Student: A tryptophan sits on a loop of this target, just past a strand rich in aromatic residues. The protein is a gamma-glutamylcyclotransferase AIG2-like domain-containing protein from an Acidimicrobiaceae bacterium.

Target sequence: MEALAVYGTLAPGEKNHWVLSRIGGEWCTGTVRGYTFEITWGAAEGYEGFVADESGGLVQVAVLRSSQLANRWREIDDFEGAGYERRSVDVTLGSGAVVAAQIYVALTDS

Starting minibinder, 86 residues: GPLPAERLRVIKFQLKTKKGKTIELVALALKGKSGTAKGTIEKSGKVSNKNKEGLHLKAQTPELPATIKFEIKVSKKGTVTAKEIQ

This is the structural model for those sequences.
């Protein structure tokens, strides 16, 4: 069982949700620690980015939990493009349960 | 995806207020870019600024007794200077 957390246009009801809508699974909501920001440069102007940071605030995410994700990561990675990387984060669900999920983050210096 | 392969610096810095308090802030700045921004920390602790060049300000602050205005300068190498302004 794999999970994907989304904070932008891939979320249910958002512009690009069609990328994920064919993937069977369960959607729920949760929070992750970090920062969202509106991108103000380049071709991505107007889209949202995310930086994971344990000292950050709580960011609302939609979470897809699905066994089908294992065969879809390359397709989703290609849609997001080279400006994002996918990494694992802990998501706190509405129930209080913590689950590991993949999330697309803006590239940072480490 | 729309985002180009540009990297951000996550820069944690401190603003020392005119009353001597220290406030923790975060700048999200495009690598290799320099710039200035003026920010406001509202009494609620929320930070706002205008940002057209890949420089975003975030605050880790509780409620404040008064609004604080500040200026930040970020170098291309990620050095930050900050001061409270009138």

Tutor: That is the target's Trp41, and the strand carries Tyr35, Phe37 and Ile39. The structures and binding changes here all come from computation, and none is measured. Each step is compared with the working design, the best one so far.

Student: Does L3I/R7E damage the interface?

Tutor: Yes, predicted binding suffers badly. In the binder's opening loop, Leu3 lies against the target's Ile39, Ala44, Gly83 and Tyr84, while Arg7 hydrogen-bonds to the backbone of target Thr108. The variant has no reliable placement. Isoleucine's branching may fit poorly, or glutamate may be repelled by the target's nearby Asp109.

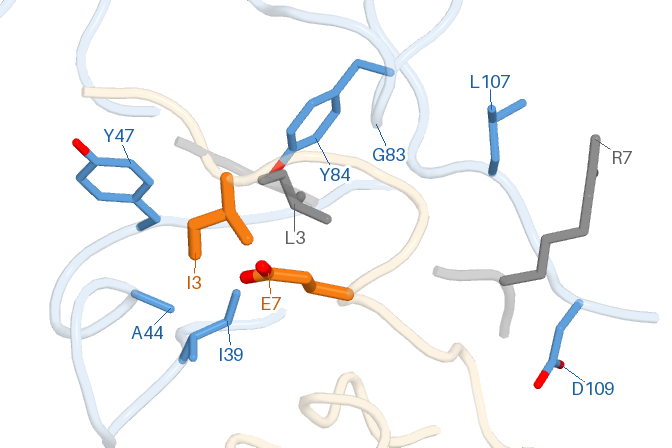
L3I/R7E near target Ile39, Tyr84 and Asp109, with old side chains gray, new ones orange and target residues blue. Each close-up shows one of several predicted models, with close polar atoms joined by dashes; the text follows the consensus of the predictions, so the two can differ.

Student: Predict the consequence of L28V/N51H/K52I for target engagement.

Tutor: Probably weaker engagement, with no dependable pose. Leu28, on the binder's second strand, rests on target Phe37 and Val51, whereas its loop residues Asn51 and Lys52 make little contact. Valine may be too short to reach that patch, though the other substitutions could contribute.

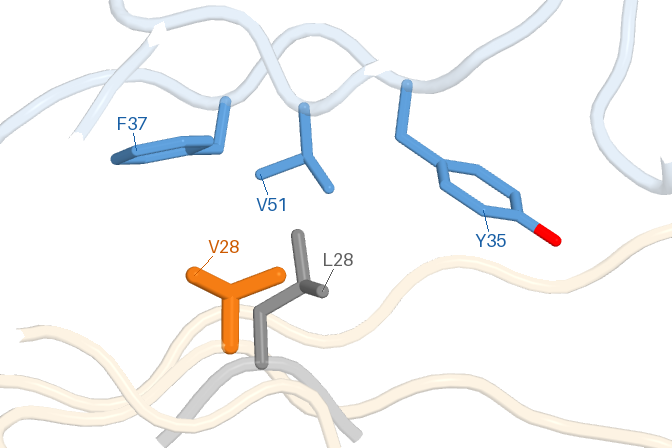
L28V beside target Tyr35, Phe37 and Val51.

Student: Is binding diminished in the A5S variant?

Tutor: No, it is predicted to stay about the same. Ala5 in the binder's opening loop meets target Ala82, while serine only grazes target Gly83 and Leu107. That small nonpolar contact seems dispensable. The starting sequence remains the working design.

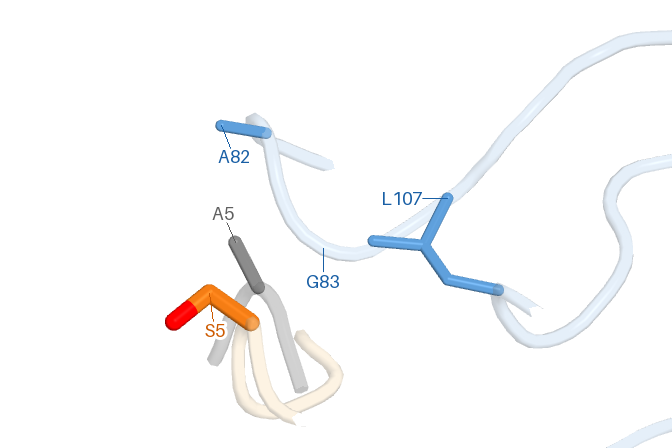
A5S beside target Ala82, Gly83 and Leu107.

Student: I only have budget for variants that improve binding. Does H56W qualify?

Tutor: It qualifies; predicted binding goes up. His56, on the binder's fifth strand, touches target Phe37 and hydrogen-bonds to the backbone of target Glu38. Tryptophan keeps both contacts and also reaches the target's Ile39 and Trp41, so its larger ring probably buries more hydrophobic surface. Elsewhere, binder Leu3 gains Phe37 but loses a backbone hydrogen bond to target Gly83, and binder Glu53 meets Trp41 as Leu30 withdraws. H56W joins the working design.

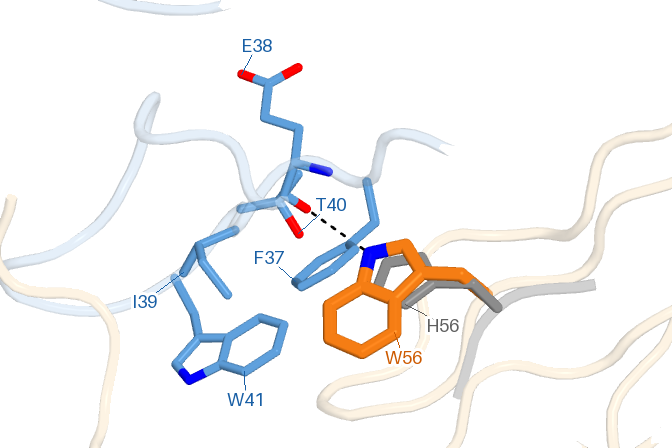
H56W against target Phe37, Glu38, Ile39 and Trp41.

Student: Would L3M harm the interface?

Tutor: Yes, binding likely suffers. Binder Leu3 sits among target Phe37, Ile39, Gly83 and Tyr84. Methionine exchanges Phe37 for Trp41 and regains the backbone bond to Gly83, but binder Gly1 loses its backbone bonds to target Phe79 and Glu80. In this setting, the longer side chain may unsettle the binder's N-terminus. Leucine stays.

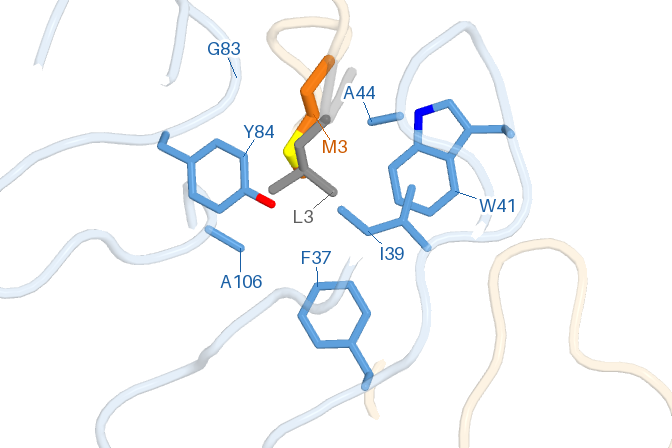
L3M among target Phe37, Ile39, Trp41, Gly83 and Tyr84.

Student: What should L3P/E53D/W56Y do to engagement?

Tutor: Probably weaken it greatly. Proline at binder position 3 loses leucine's hydrophobic contacts, and the shorter aspartate at 53 no longer reaches target Trp41. Tyrosine at 56 keeps target Phe37 and Trp41 and adds hydrogen bonding to Thr40, but misses Ile39. Binder Gly1 and Pro2 also lose contacts, suggesting a dislodged N-terminus, though no single substitution can be blamed.

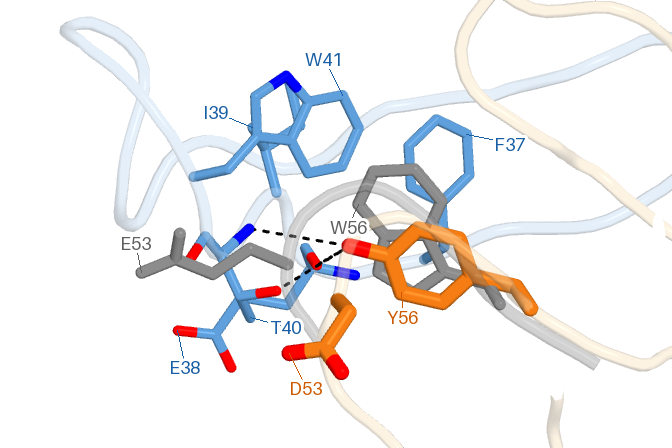
W56Y and E53D near target Phe37, Ile39, Thr40 and Trp41.

Student: Is binding reduced with E6D/L8G/N51Q?

Tutor: Yes, sharply in the prediction, and the binder finds no settled position. Leu8, on its first strand, contacts target Phe37 and forms backbone hydrogen bonds with target Leu107 and Asp109. Glycine removes the side chain and loosens the strand, which makes it a plausible culprit. However, binder Asn51 also had a hydrogen bond to target Thr40 at stake, while Glu6 only brushed Leu107.

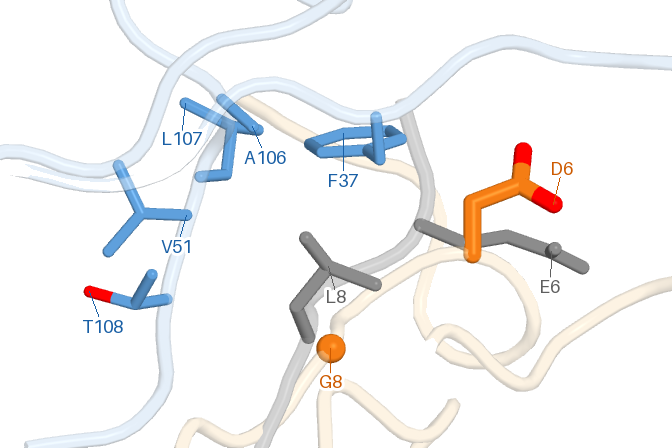
L8G and E6D, laid onto the earlier design's pose, near target Phe37, Val51 and Leu107.

Student: Does L30F/K31L earn a place in my budget?

Tutor: It does; modelled binding rises. Leu30, on the binder's second strand, hardly reaches target Trp41, whereas phenylalanine presses against it. In the adjoining loop, Lys31 gives up a salt bridge to target Asp109, and leucine rests against that residue instead. Better aromatic contact may outweigh the lost charge pair, but the two effects cannot be separated. Both substitutions enter the working design.

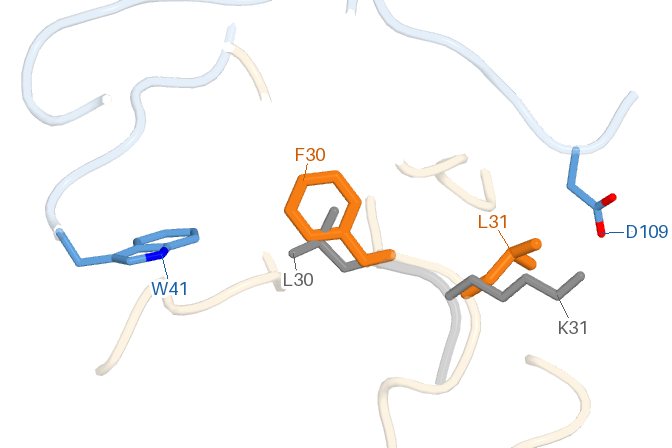
L30F/K31L beside target Trp41 and Asp109.

Student: Does L8I hurt the interface?

Tutor: No, binding likely holds. Isoleucine at binder position 8 keeps the contact with target Phe37 and the backbone bonds to Leu107 and Asp109. It matches leucine in size and suits a strand. With no clear gain, the working design keeps leucine.

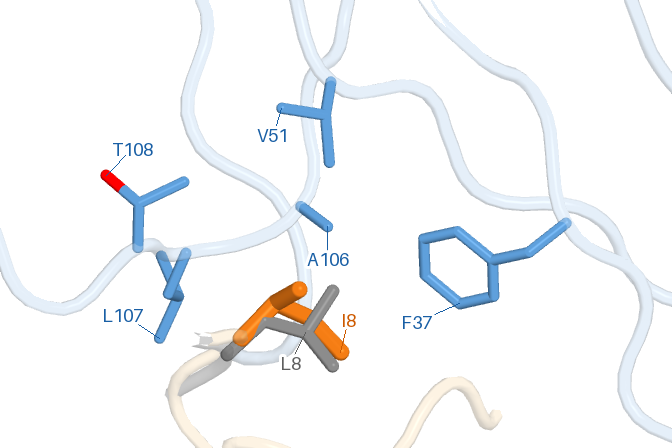
L8I near target Phe37, Val51 and Leu107.

Student: Predict the effect of P2A/R7K/W56P on engagement.

Tutor: Probably much weaker engagement. Alanine at binder position 2 keeps target Ala44 but loses Tyr47. Lysine at 7 loses arginine's contact with target Leu107 and its hydrogen bond to the Thr108 backbone. Proline at 56 loses target Ile39 and the bond to Glu38, and its missing backbone NH may disturb the strand. All these losses could contribute.

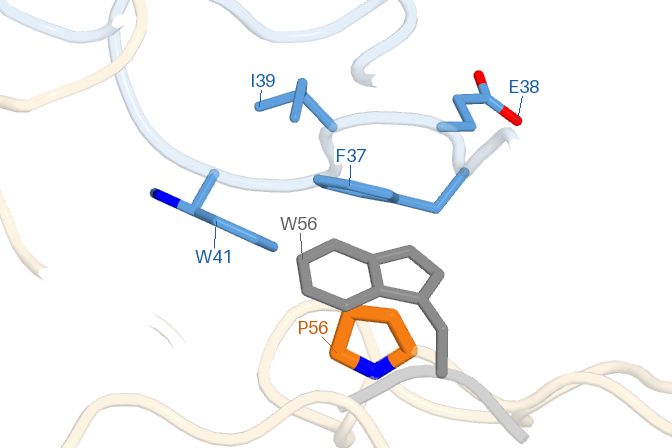
W56P beside target Phe37, Glu38, Ile39 and Trp41.

Student: Is binding diminished in L28S/E53D?

Tutor: Yes, a large drop is predicted, with no trustworthy pose. Binder Leu28 covers target Tyr35, Phe37 and Val51, a hydrophobic patch that small, polar serine probably cannot fill. Shortening binder Glu53 may also cost its contact with target Trp41.

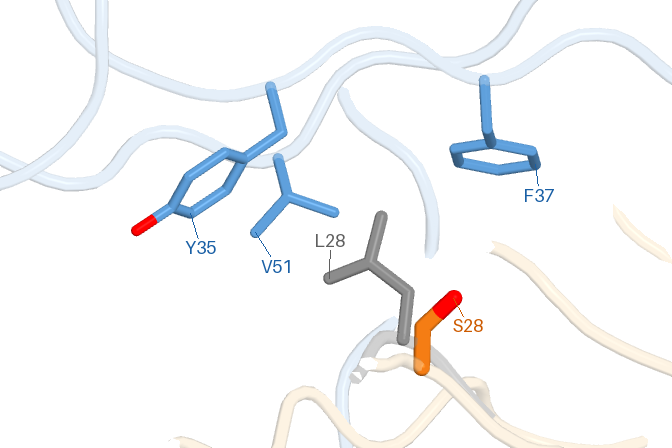
L28S, laid onto the earlier design's pose, near target Tyr35, Phe37 and Val51.

Student: Is L8N worth paying for?

Tutor: It isn't; predicted binding falls steeply, and the model cannot place the binder with confidence. This step isolates binder position 8. Asparagine is close to leucine in size, but it would put a polar amide against target Phe37, and it favors strands less. Since isoleucine is tolerated, the position seems to need a hydrophobic side chain.

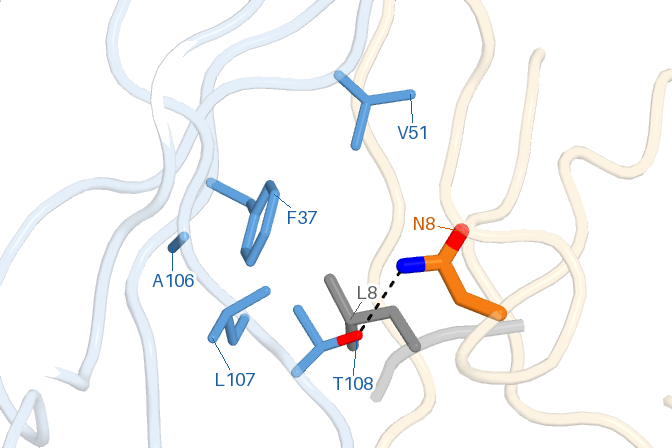
L8N near target Phe37, Val51 and Leu107.

Student: Does E53D/W56H/F70Y damage the interface?

Tutor: Yes, binding likely suffers greatly. Aspartate at binder position 53 again loses target Trp41. Histidine at 56 touches target Phe37 and Trp41, but lacks Ile39 and the bond to Glu38, and binder Leu28 slips off target Tyr35. Position 70, on the binder's sixth strand, stays clear of the target with either residue. Undoing the earlier gain at 56 probably explains part of the drop.

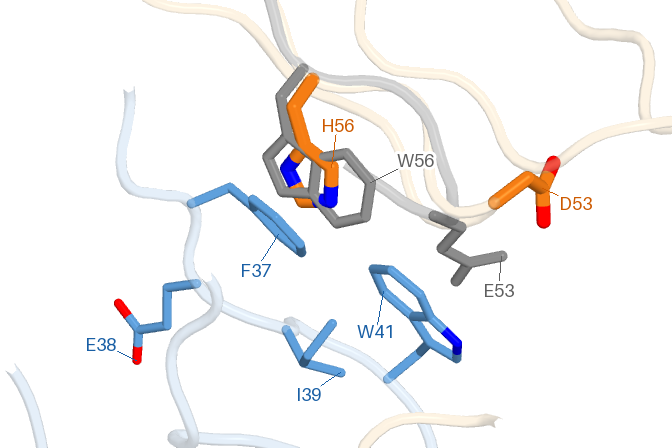
W56H and E53D near target Phe37, Glu38, Ile39 and Trp41.

Student: What follows for engagement from L3S/W56Y?

Tutor: Probably a far weaker hold, as no convincing pose emerges. Binder Leu3 now contacts target Phe37, Ile39, Gly83, Tyr84 and Ala106, and serine offers little to fill that space. Tyrosine at 56 also has a smaller ring than tryptophan. Both substitutions may strip cover from Phe37 and Ile39.

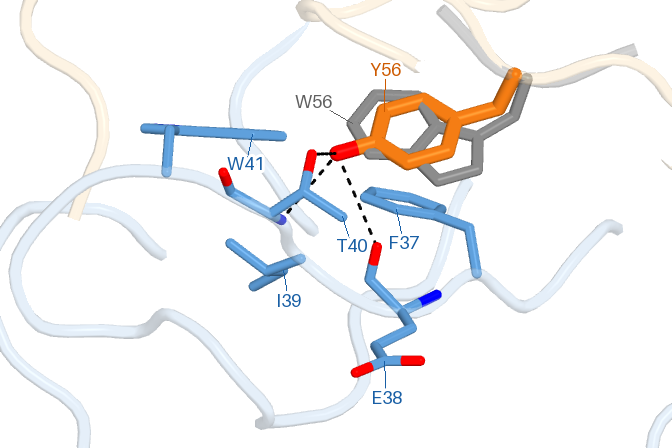
W56Y beside target Phe37, Ile39, Thr40 and Trp41.

Student: Does binding decline with R9E/E53Y/W56L?

Tutor: Yes, it is expected to decline heavily, and the binder's placement becomes uncertain. Arg9, on its first strand, forms a salt bridge with target Asp109, so glutamate would bring like charges together. Leucine at 56 lacks tryptophan's broad face, and tyrosine at 53 might crowd target Trp41. Without a reliable structure, these explanations stay tentative.

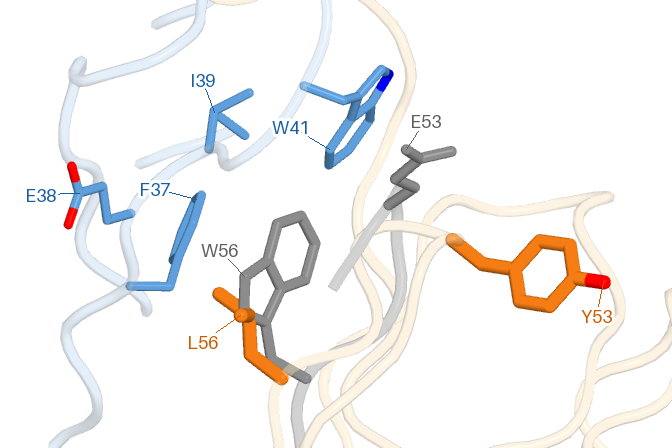
W56L and E53Y near target Phe37, Ile39 and Trp41.

Student: On my budget, does E6W/K52M qualify?

Tutor: It doesn't; computed binding goes down. Binder Glu6 only skims target Leu107, and tryptophan there reaches Ile39, as binder Phe30 now does too. But binder Leu3 loses target Gly83 and Ala106, and methionine at 52 drops lysine's faint contacts with target Thr40 and Trp41. The new ring may displace Leu3, so an added hydrophobic contact need not help.

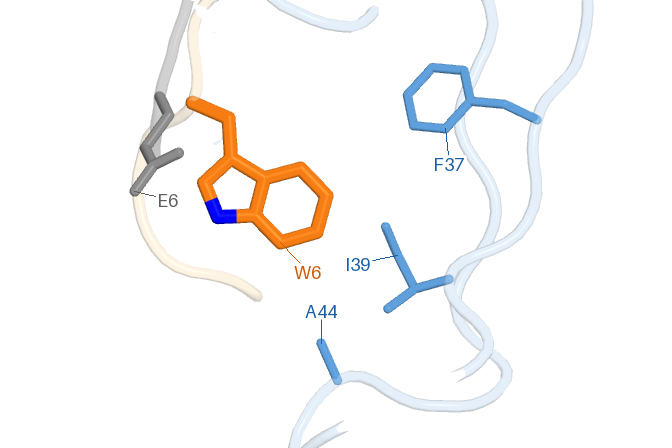
E6W near target Phe37, Ile39 and Ala44.

Student: Would L3M/L8I/K58Y damage the interface?

Tutor: No, it likely benefits binding. Methionine at binder position 3 keeps target Ile39, Gly83 and Tyr84, trading Phe37 and Ala106 for Tyr47 and Glu48. Isoleucine at 8 preserves leucine's contacts. Tyrosine at 58, on the fifth strand, contacts target Tyr35 and hydrogen-bonds to the Thr36 backbone as lysine did, perhaps with a better fit between rings. Binder Pro2 also gains target Ala43, and Phe30 gains Ile39.

Alone, L3M scored worse in an earlier design and L8I was neutral. That makes K58Y a tempting explanation, but it is never tried alone, and methionine sits differently here. All three are carried forward.

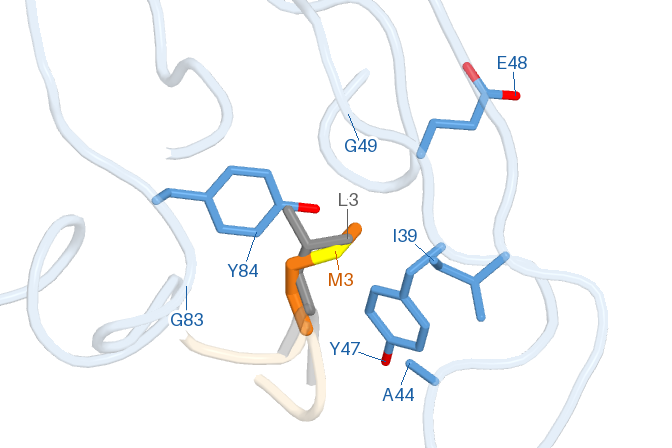
L3M among target Ile39, Tyr47, Glu48, Gly83 and Tyr84.

Student: Which design comes out best overall?

Tutor: That one, carrying L3M/L8I/L30F/K31L/H56W/K58Y. It is predicted to bind far better than the start, with a confidently modelled interface.

Final sequence: GPMPAERIRVIKFQLKTKKGKTIELVALAFLGKSGTAKGTIEKSGKVSNKNKEGLWLYAQTPELPATIKFEIKVSKKGTVTAKEIQ

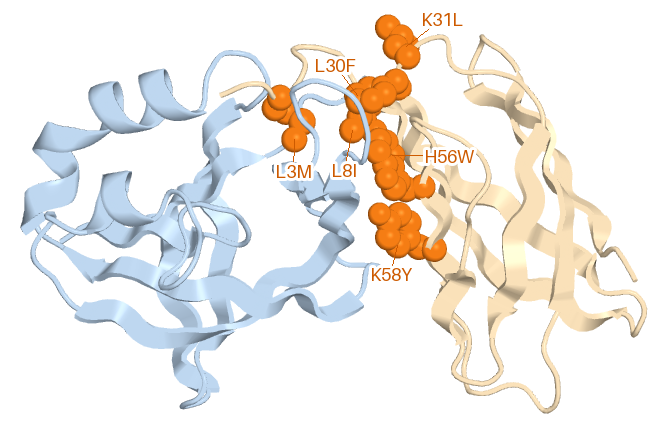
The final complex, with the target pale blue, the binder pale orange and side chains that differ from the start as orange spheres.

Student: So what does this target want from a binder?

Tutor: The predictions favor hydrophobic cover over the target's Tyr35, Phe37, Ile39 and Trp41. The clearest evidence is for tryptophan at binder position 56, spanning the last three, and leucine or isoleucine at 8, whose backbone also pairs with target Leu107 and Asp109. Combined substitutions support leucine at 28, phenylalanine at 30 alongside leucine at 31, and tyrosine at 58. Position 3 suits leucine or, depending on the rest of the design, methionine.

Around that core, the best design keeps Arg7 bonded to target Thr108, Glu53 against target Trp41, and salt bridges from Arg9 and Lys12 to the target's Asp109 and Asp53. The predictions argue most directly against a polar residue at 8. With less certainty, they disfavor small residues at 3 and 28, smaller replacements for Trp56, aspartate at 53, a bulky ring at 6, and acidic residues at 7 or 9, near the target's Asp109.